# Fitting a minibinder to a JmjC domain protein

The site on this JmjC domain-containing protein from Thermotogaceae poses a mixed chemical problem. Its strands present mostly aliphatic and aromatic side chains, while the adjoining loops offer charged groups and backbone that must give up water to meet a partner. A 67-residue minibinder has to accommodate both.

Target sequence: MDEPIKMSSAEKLTPLIEGLQARKIKFESPSVGKAEIHRDWHDLYVVLEGRAKVQLGELSGQIDEVSVGELRSNEMKVEQEIELTEGDILLIPAGVAHRTIVDSFYLQWVFKIPRVRG

Starting binder sequence: SIDDDPRFELLFEGDIPADPDDIISATVKLYRDRETGLMYLVVDLFDADTGEFLRRLILALDGSANQ

Folding the sequences together gives this model.
Amino acid sequence: MDEPIKMSSAEKLTPLIEGLQARKIKFESPSVGKAEIHRDWHDLYVVLEGRAKVQLGELSGQIDEVSVGELRSNEMKVEQEIELTEGDILLIPAGVAHRTIVDSFYLQWVFKIPRVRG
Amino acid sequence: SIDDDPRFELLFEGDIPADPDDIISATVKLYRDRETGLMYLVVDLFDADTGEFLRRLILALDGSANQ
């Protein structure tokens, strides 16, 4: 099995460990996130405080690829809505459109897990 | 191993859904160290065709450890 995956010379040998990321994200006021798809990353949300709703579905309207594999839109077709509160954990696979809606305070970790495809 | 150590509480475990285009499959675990409160994200990578284990990735998170 080999390589369909090519690394640029500028990305020499960066281990997959450096691809795994975590970000702590805080919302202190009402927010409706832009709908997004991450083609090359899975998201794992871990809720630390507050509450949010996550809408899952498909992007619609004007879809912009803002960088390679990163799609955004102001509109999405909502197929599922999940309420998250402290202690909840949600896995959003790569390719699934999602956005986060916060009414007040919300704090989470977001782990970005690389998707490796052929 | 963190998987066998009772110091670490398993908070989440799941397989990432397979896609026919994937050449690597993955499982995800999230642990919390009961003594420090630090979280550990553990990702195991496998050959998607054979199931062969390839590599474990571990990300330690700076959790809020209250004294």

All structures and outcomes here are computed predictions, plausible but untested by experiment. Each step mutates the template, meaning the best binder so far.

## 1. Positions 4, 55 and 57

The binder receives threonine in place of Asp4, isoleucine in place of Arg55 and glutamine in place of Leu57. Only Leu57, on strand 4, has a steady contact, with target Ile17.

The variant is disfavored by the calculation, and no reliable complex emerges. A polar amide may suit Ile17 poorly, though the three mutations cannot be separated.

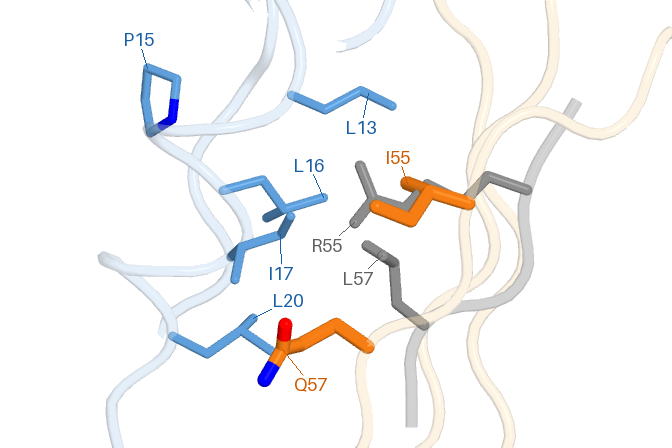
Glutamine in place of Leu57 and isoleucine in place of Arg55, with old side chains gray, new ones orange, and target residues including Leu13, Ile17 and Leu20 blue. The close-ups each come from a single predicted structure, whose polar contacts are dashed; some don't hold up in repeat predictions, and the text doesn't count them.

## 2. Position 12

Leucine goes in place of Phe12, a strand 1 residue resting on target Leu44 and Ile89.

The calculation disfavors it and leaves the binder's placement uncertain. Since leucine is also hydrophobic, the ring's size or flat face probably matters.

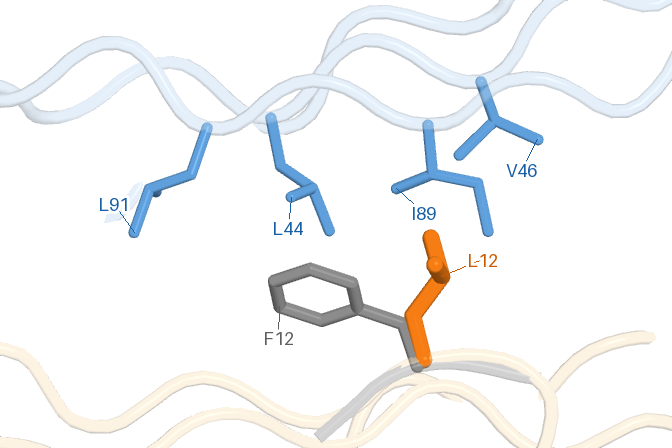
Leucine in place of Phe12, overlaid on the template's pose, near target Leu44, Val46, Ile89 and Leu91.

## 3. Positions 16, 41 and 59

This step puts valine in place of Ile16, asparagine in place of Leu41 and valine in place of Leu59. Ile16 meets target His42; Leu41 meets target Leu20, Phe111 and Ile113; and Leu59 lies along target Leu20 to Ala22.

The combination is disfavored, with no dependable pose to inspect. Asparagine amid nonpolar neighbors is a plausible cause, but either shortened side chain could contribute.

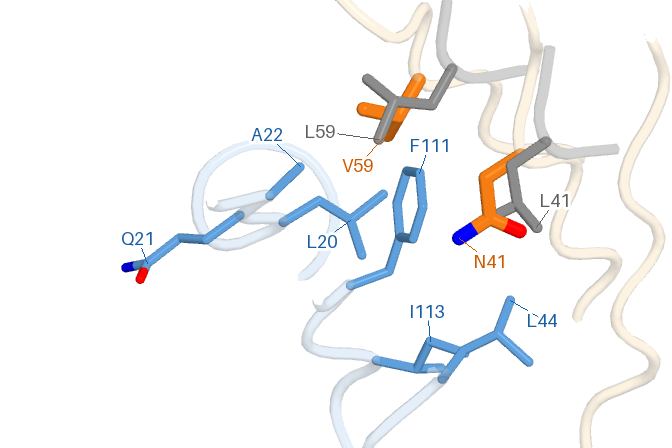
Valine in place of Leu59 and asparagine in place of Leu41, near target Leu20, Ala22, Phe111 and Ile113.

## 4. Positions 12 and 22

Methionine in place of Phe12 comes with isoleucine in place of Asp22. The ring covers target Leu44 and Ile89, and the loop aspartate forms a salt bridge with target Arg115.

The pair is disfavored by the calculation, which cannot settle on a complex. Losing the ring, the charge or both could be responsible.

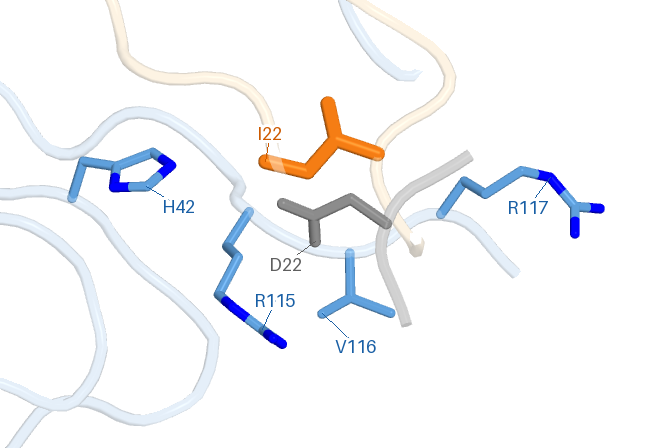
Isoleucine in place of Asp22, near target His42, Arg115, Val116 and Arg117.

## 5. Position 45

On strand 3, tyrosine goes in place of Leu45, which has no consistent target contact.

The calculation strongly favors this mutation, and the variant becomes the template. Tyr45 hydrogen-bonds to the backbone of target Pro114 and leans on Val116, so its longer reach and hydroxyl likely explain the gain. The pose also shifts: binder Phe12 and Ile16 reach target Leu91, while some contacts lapse, including the backbone hydrogen bond from binder Asp21 to target Gly118.

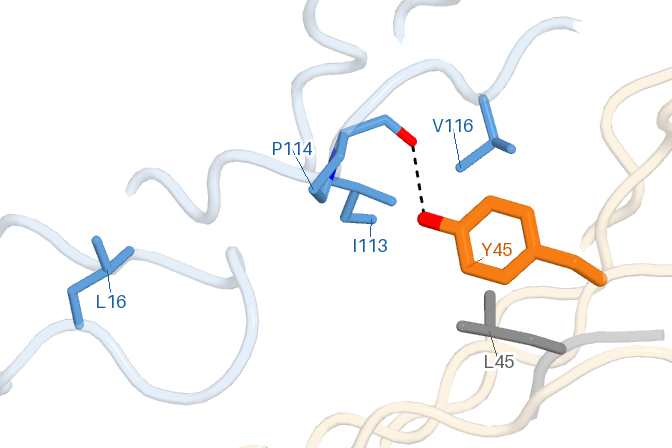
Tyrosine in place of Leu45, near target Leu16, Ile113, Pro114 and Val116.

## 6. Positions 21 and 24

Next come glycine in place of Asp21, a loop residue now without a steady partner, and alanine in place of Ile24, which sits against target Val116.

The pair is favored and carried forward. Gly21 restores the backbone hydrogen bond to target Gly118. Ala24 only grazes Val116, but binder Ile23 now bonds to that residue's backbone and packs against target Val116 and Arg117. A more flexible loop with less bulk beside it may let the backbones meet, though neither mutation is tested alone.

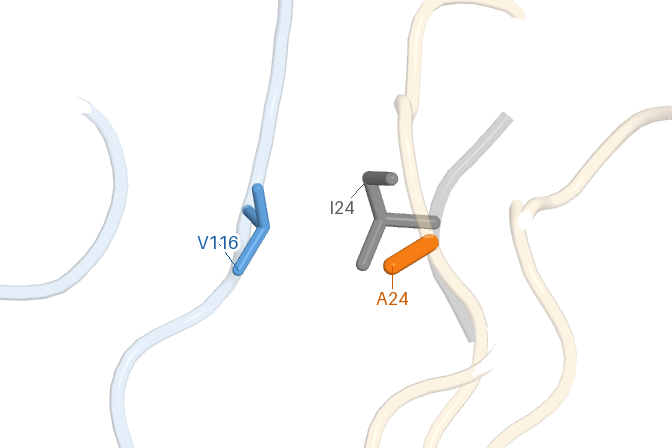
Alanine in place of Ile24 beside target Val116, with the previous binder overlaid on the new pose.

## 7. Position 55

Glutamate in place of Arg55 reverses a charge on strand 4, where arginine brushes target Leu13, Thr14 and Ile17.

The calculation is essentially indifferent, so the template keeps arginine. Glu55 just skims target Ile17, suggesting a peripheral position where charge matters little.

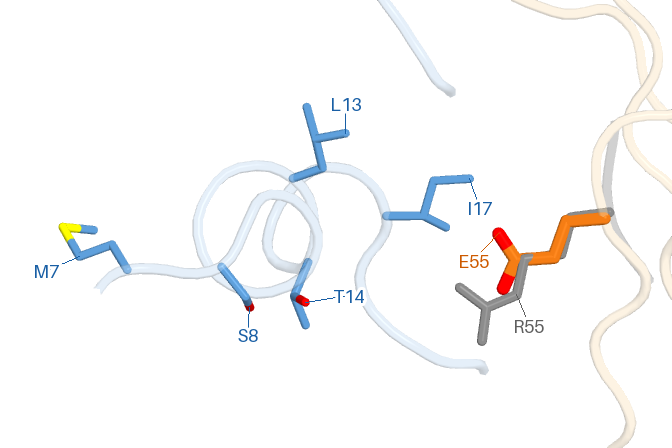
Glutamate in place of Arg55, near target Leu13, Thr14 and Ile17.

## 8. Positions 1 and 39

The mutations are alanine in place of Ser1, which has no lasting contact, and valine in place of Met39, which lightly touches target Trp109 and Phe111.

This variant is disfavored. Neither new residue engages the target. Valine may be too short to reach the aromatic pair from strand 3, but such faint contacts are a thin explanation.

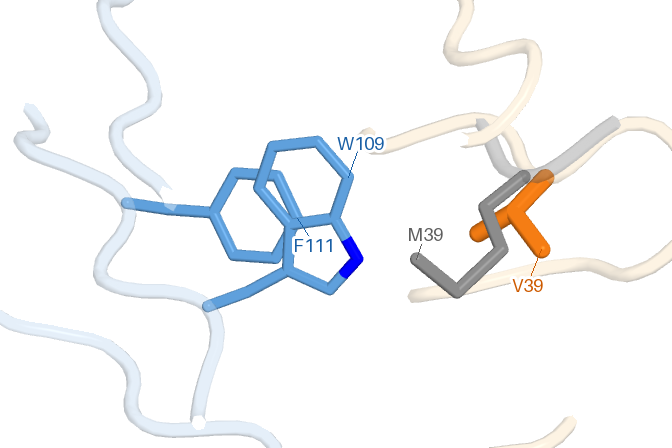
Valine in place of Met39, near target Trp109 and Phe111.

## 9. Positions 14, 30 and 61

The binder takes lysine in place of Gly14, valine in place of Leu30 and phenylalanine in place of Leu61. Gly14 has no steady partner, Leu30 meets target Phe111, and Leu61 meets target Ala22, Trp109 and Phe111.

Favored by the calculation, all three enter the template. Lys14 lies on target Leu91, Val30 on target Ile89, and Phe61 on target Val46, Trp109 and Phe111. Nearby, binder Asp62 gains a backbone hydrogen bond to target Trp109, and binder Ala65 reaches target Glu49. Aromatic packing and lysine's aliphatic stem may both help, but the credit belongs to the set.

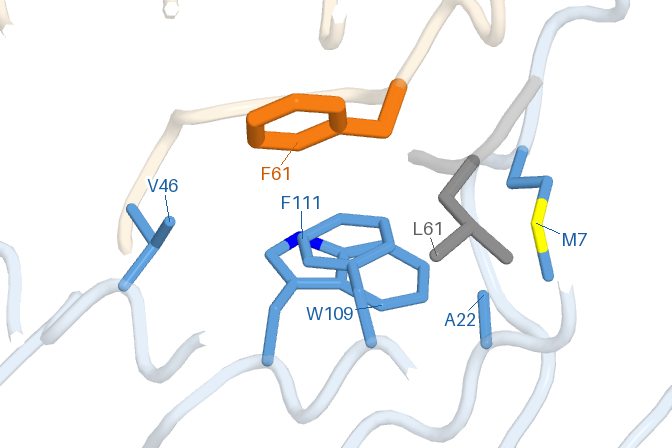
Phenylalanine in place of Leu61, near target Ala22, Val46, Trp109 and Phe111.

## 10. Position 22

Valine goes in place of Asp22, which both packs against and pairs its charge with target Arg115.

The calculation disfavors the exchange. Val22 still touches Arg115 but cannot form the salt bridge, which points to charge as the useful feature here.

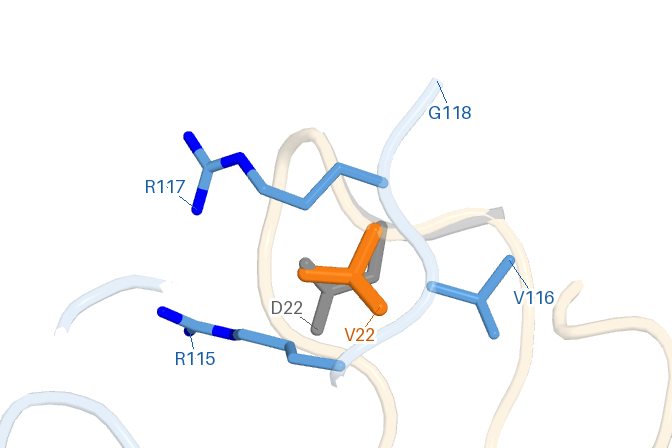
Valine in place of Asp22, near target Arg115 through Gly118.

## 11. Positions 11, 30 and 38

This variant has valine in place of Leu11, lysine in place of Val30 and isoleucine in place of Leu38. Leu11 grazes target Ile89, Val30 rests on it, and Leu38 meets target Lys6.

It is strongly disfavored. Lys30 still reaches Ile89, but Val11 and Ile38 make no steady contact, and binder Phe12, Val28 and Leu41 lose target Leu91, Leu44 and Ile113, respectively. A long, charged side chain in this nonpolar patch may disturb the surrounding packing, although the other mutations could share the blame.

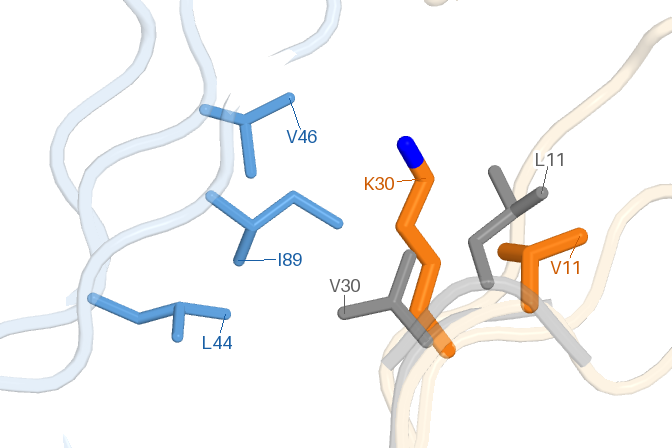
Lysine in place of Val30 and valine in place of Leu11, near target Leu44, Val46 and Ile89.

## 12. Positions 24, 28 and 45

Threonine in place of Ala24 accompanies arginine in place of Val28 and phenylalanine in place of Tyr45. Ala24 brushes target Val116, Val28 on strand 2 covers target Leu44 and Ile113, and Tyr45 holds target Pro114 and Val116.

The calculation disfavors this set by a wide margin. Thr24 packs against Val116, but Phe45 hardly reaches it and cannot hydrogen-bond to Pro114. Arg28 lies against target His42, Leu91 and Ile113. The missing hydroxyl and a partly buried charge are both likely costs.

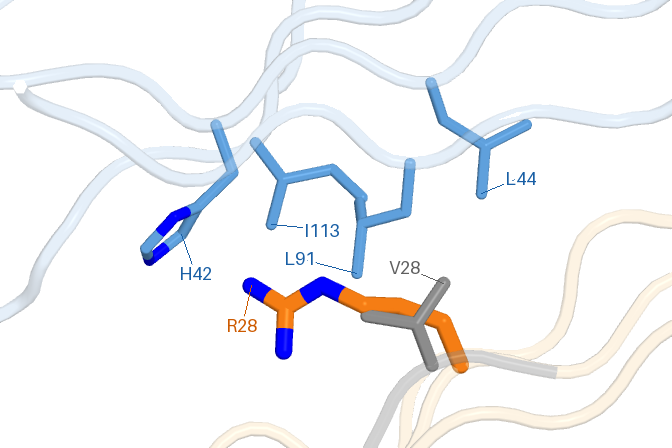
Arginine in place of Val28, near target His42, Leu44, Leu91 and Ile113.

## 13. Positions 28, 39 and 45

Here the binder has aspartate in place of Val28, tryptophan in place of Met39 and methionine in place of Tyr45. In the template, Val28 contacts target Leu44 and Ile113, Met39 skims target Val46, and Tyr45 engages target Pro114 and Val116.

The result is heavily disfavored. Trp39 settles on Val46 and Met45 retains Val116, but the Pro114 hydrogen bond disappears and Asp28 makes only glancing contacts. That lost bond and a carboxylate facing hydrocarbon probably outweigh any added packing.

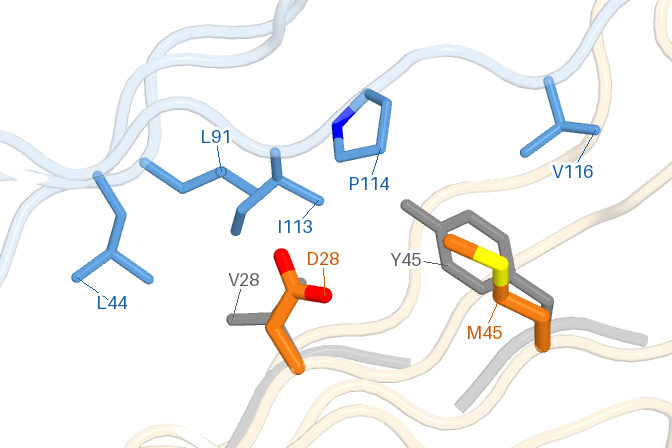
Methionine in place of Tyr45 and aspartate in place of Val28, near target Leu44, Ile113, Pro114 and Val116.

## 14. Position 61

Proline goes in place of Phe61, the strand 4 residue nestled against target Val46, Trp109 and Phe111.

The mutation is disfavored by the calculation. Pro61 has no steady contact, and binder Asp62 and Ala65 lose their links to target Trp109 and Glu49. Besides removing the aromatic ring, proline may distort the strand's end.

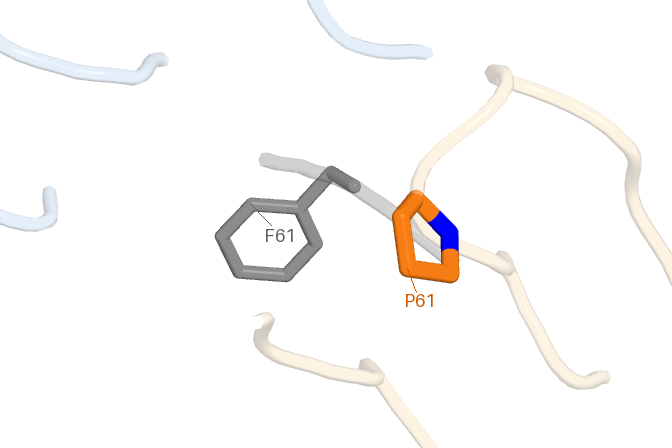
Proline in place of Phe61, with the previous binder overlaid on the new pose and no target residue near enough to draw.

## 15. Positions 22, 28 and 56

This step combines phenylalanine in place of Asp22, alanine in place of Val28 and glutamate in place of Arg56. Asp22 pairs with target Arg115, Val28 covers target Leu44 and Ile113, and Arg56 brushes target Asp2.

The calculation disfavors the combination. Phe22 spreads along target Arg115 to Arg117, Ala28 scarcely reaches valine's partners, and Glu56 has no regular contact. The ring's packing apparently fails to offset the lost salt bridge and the other changes.

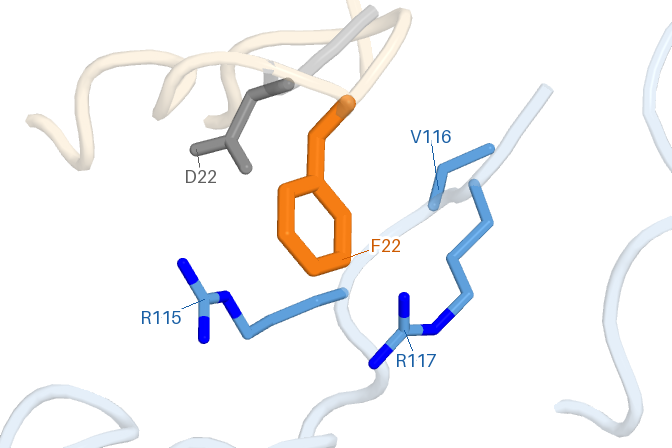
Phenylalanine in place of Asp22, near target Arg115, Val116 and Arg117.

## 16. Position 60

Serine goes in place of Ala60, which sits on target Pro4 and forms backbone hydrogen bonds with target Ile5 and Met7.

The variant is neither favored nor disfavored, and alanine stays. Ser60 only grazes Pro4, and those hydrogen bonds are no longer seen, so the contacts do not explain the even outcome.

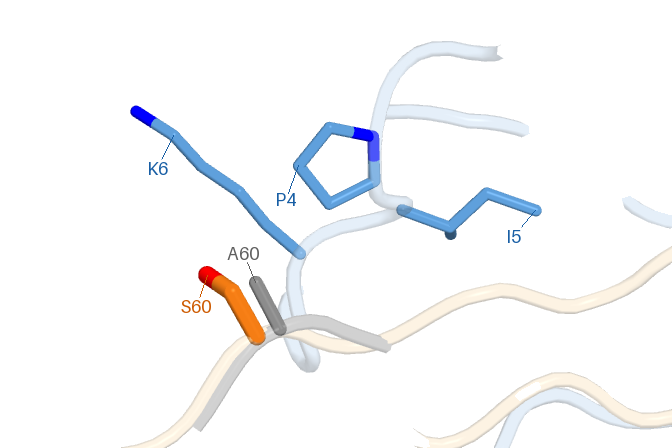
Serine in place of Ala60, near target Pro4, Ile5 and Lys6.

## What this target wants

The best design is the template from step 9, strongly favored over the start and with a confidently predicted interface. It carries Lys14, Gly21, Ala24, Val30, Tyr45 and Phe61.

Final binder sequence: SIDDDPRFELLFEKDIPADPGDIASATVKVYRDRETGLMYLVVDYFDADTGEFLRRLILAFDGSANQ

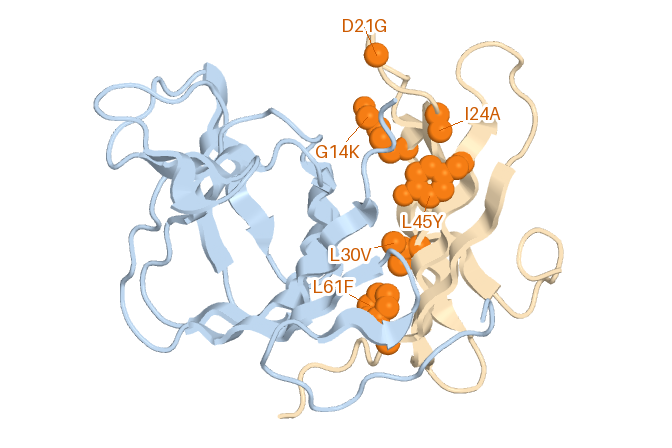
The whole final complex, with the target pale blue, the binder pale orange and side chains that differ from the start as orange spheres.

The predictions favor a nonpolar sheet face against the target's strands. Binder Phe12 covers target Leu44, Ile89 and Leu91, and binder Phe61 meets target Val46, Trp109 and Phe111. Aliphatic residues at binder positions 28, 30, 41, 57 and 59 complete that face.

Along the target's C-terminal segment, they favor precise polar contacts: tyrosine at binder position 45 for the Pro114 backbone, and aspartate at 22 for Arg115. Small residues at 21 and 24, favored as a pair, accompany backbone pairing with target Val116 and Gly118.

For predicted binding, avoid leucine at binder position 12, proline at 61 and hydrophobic replacements for Asp22. Charges at 28 or 30 and replacements for Tyr45 also look costly, though that evidence comes from combined mutations.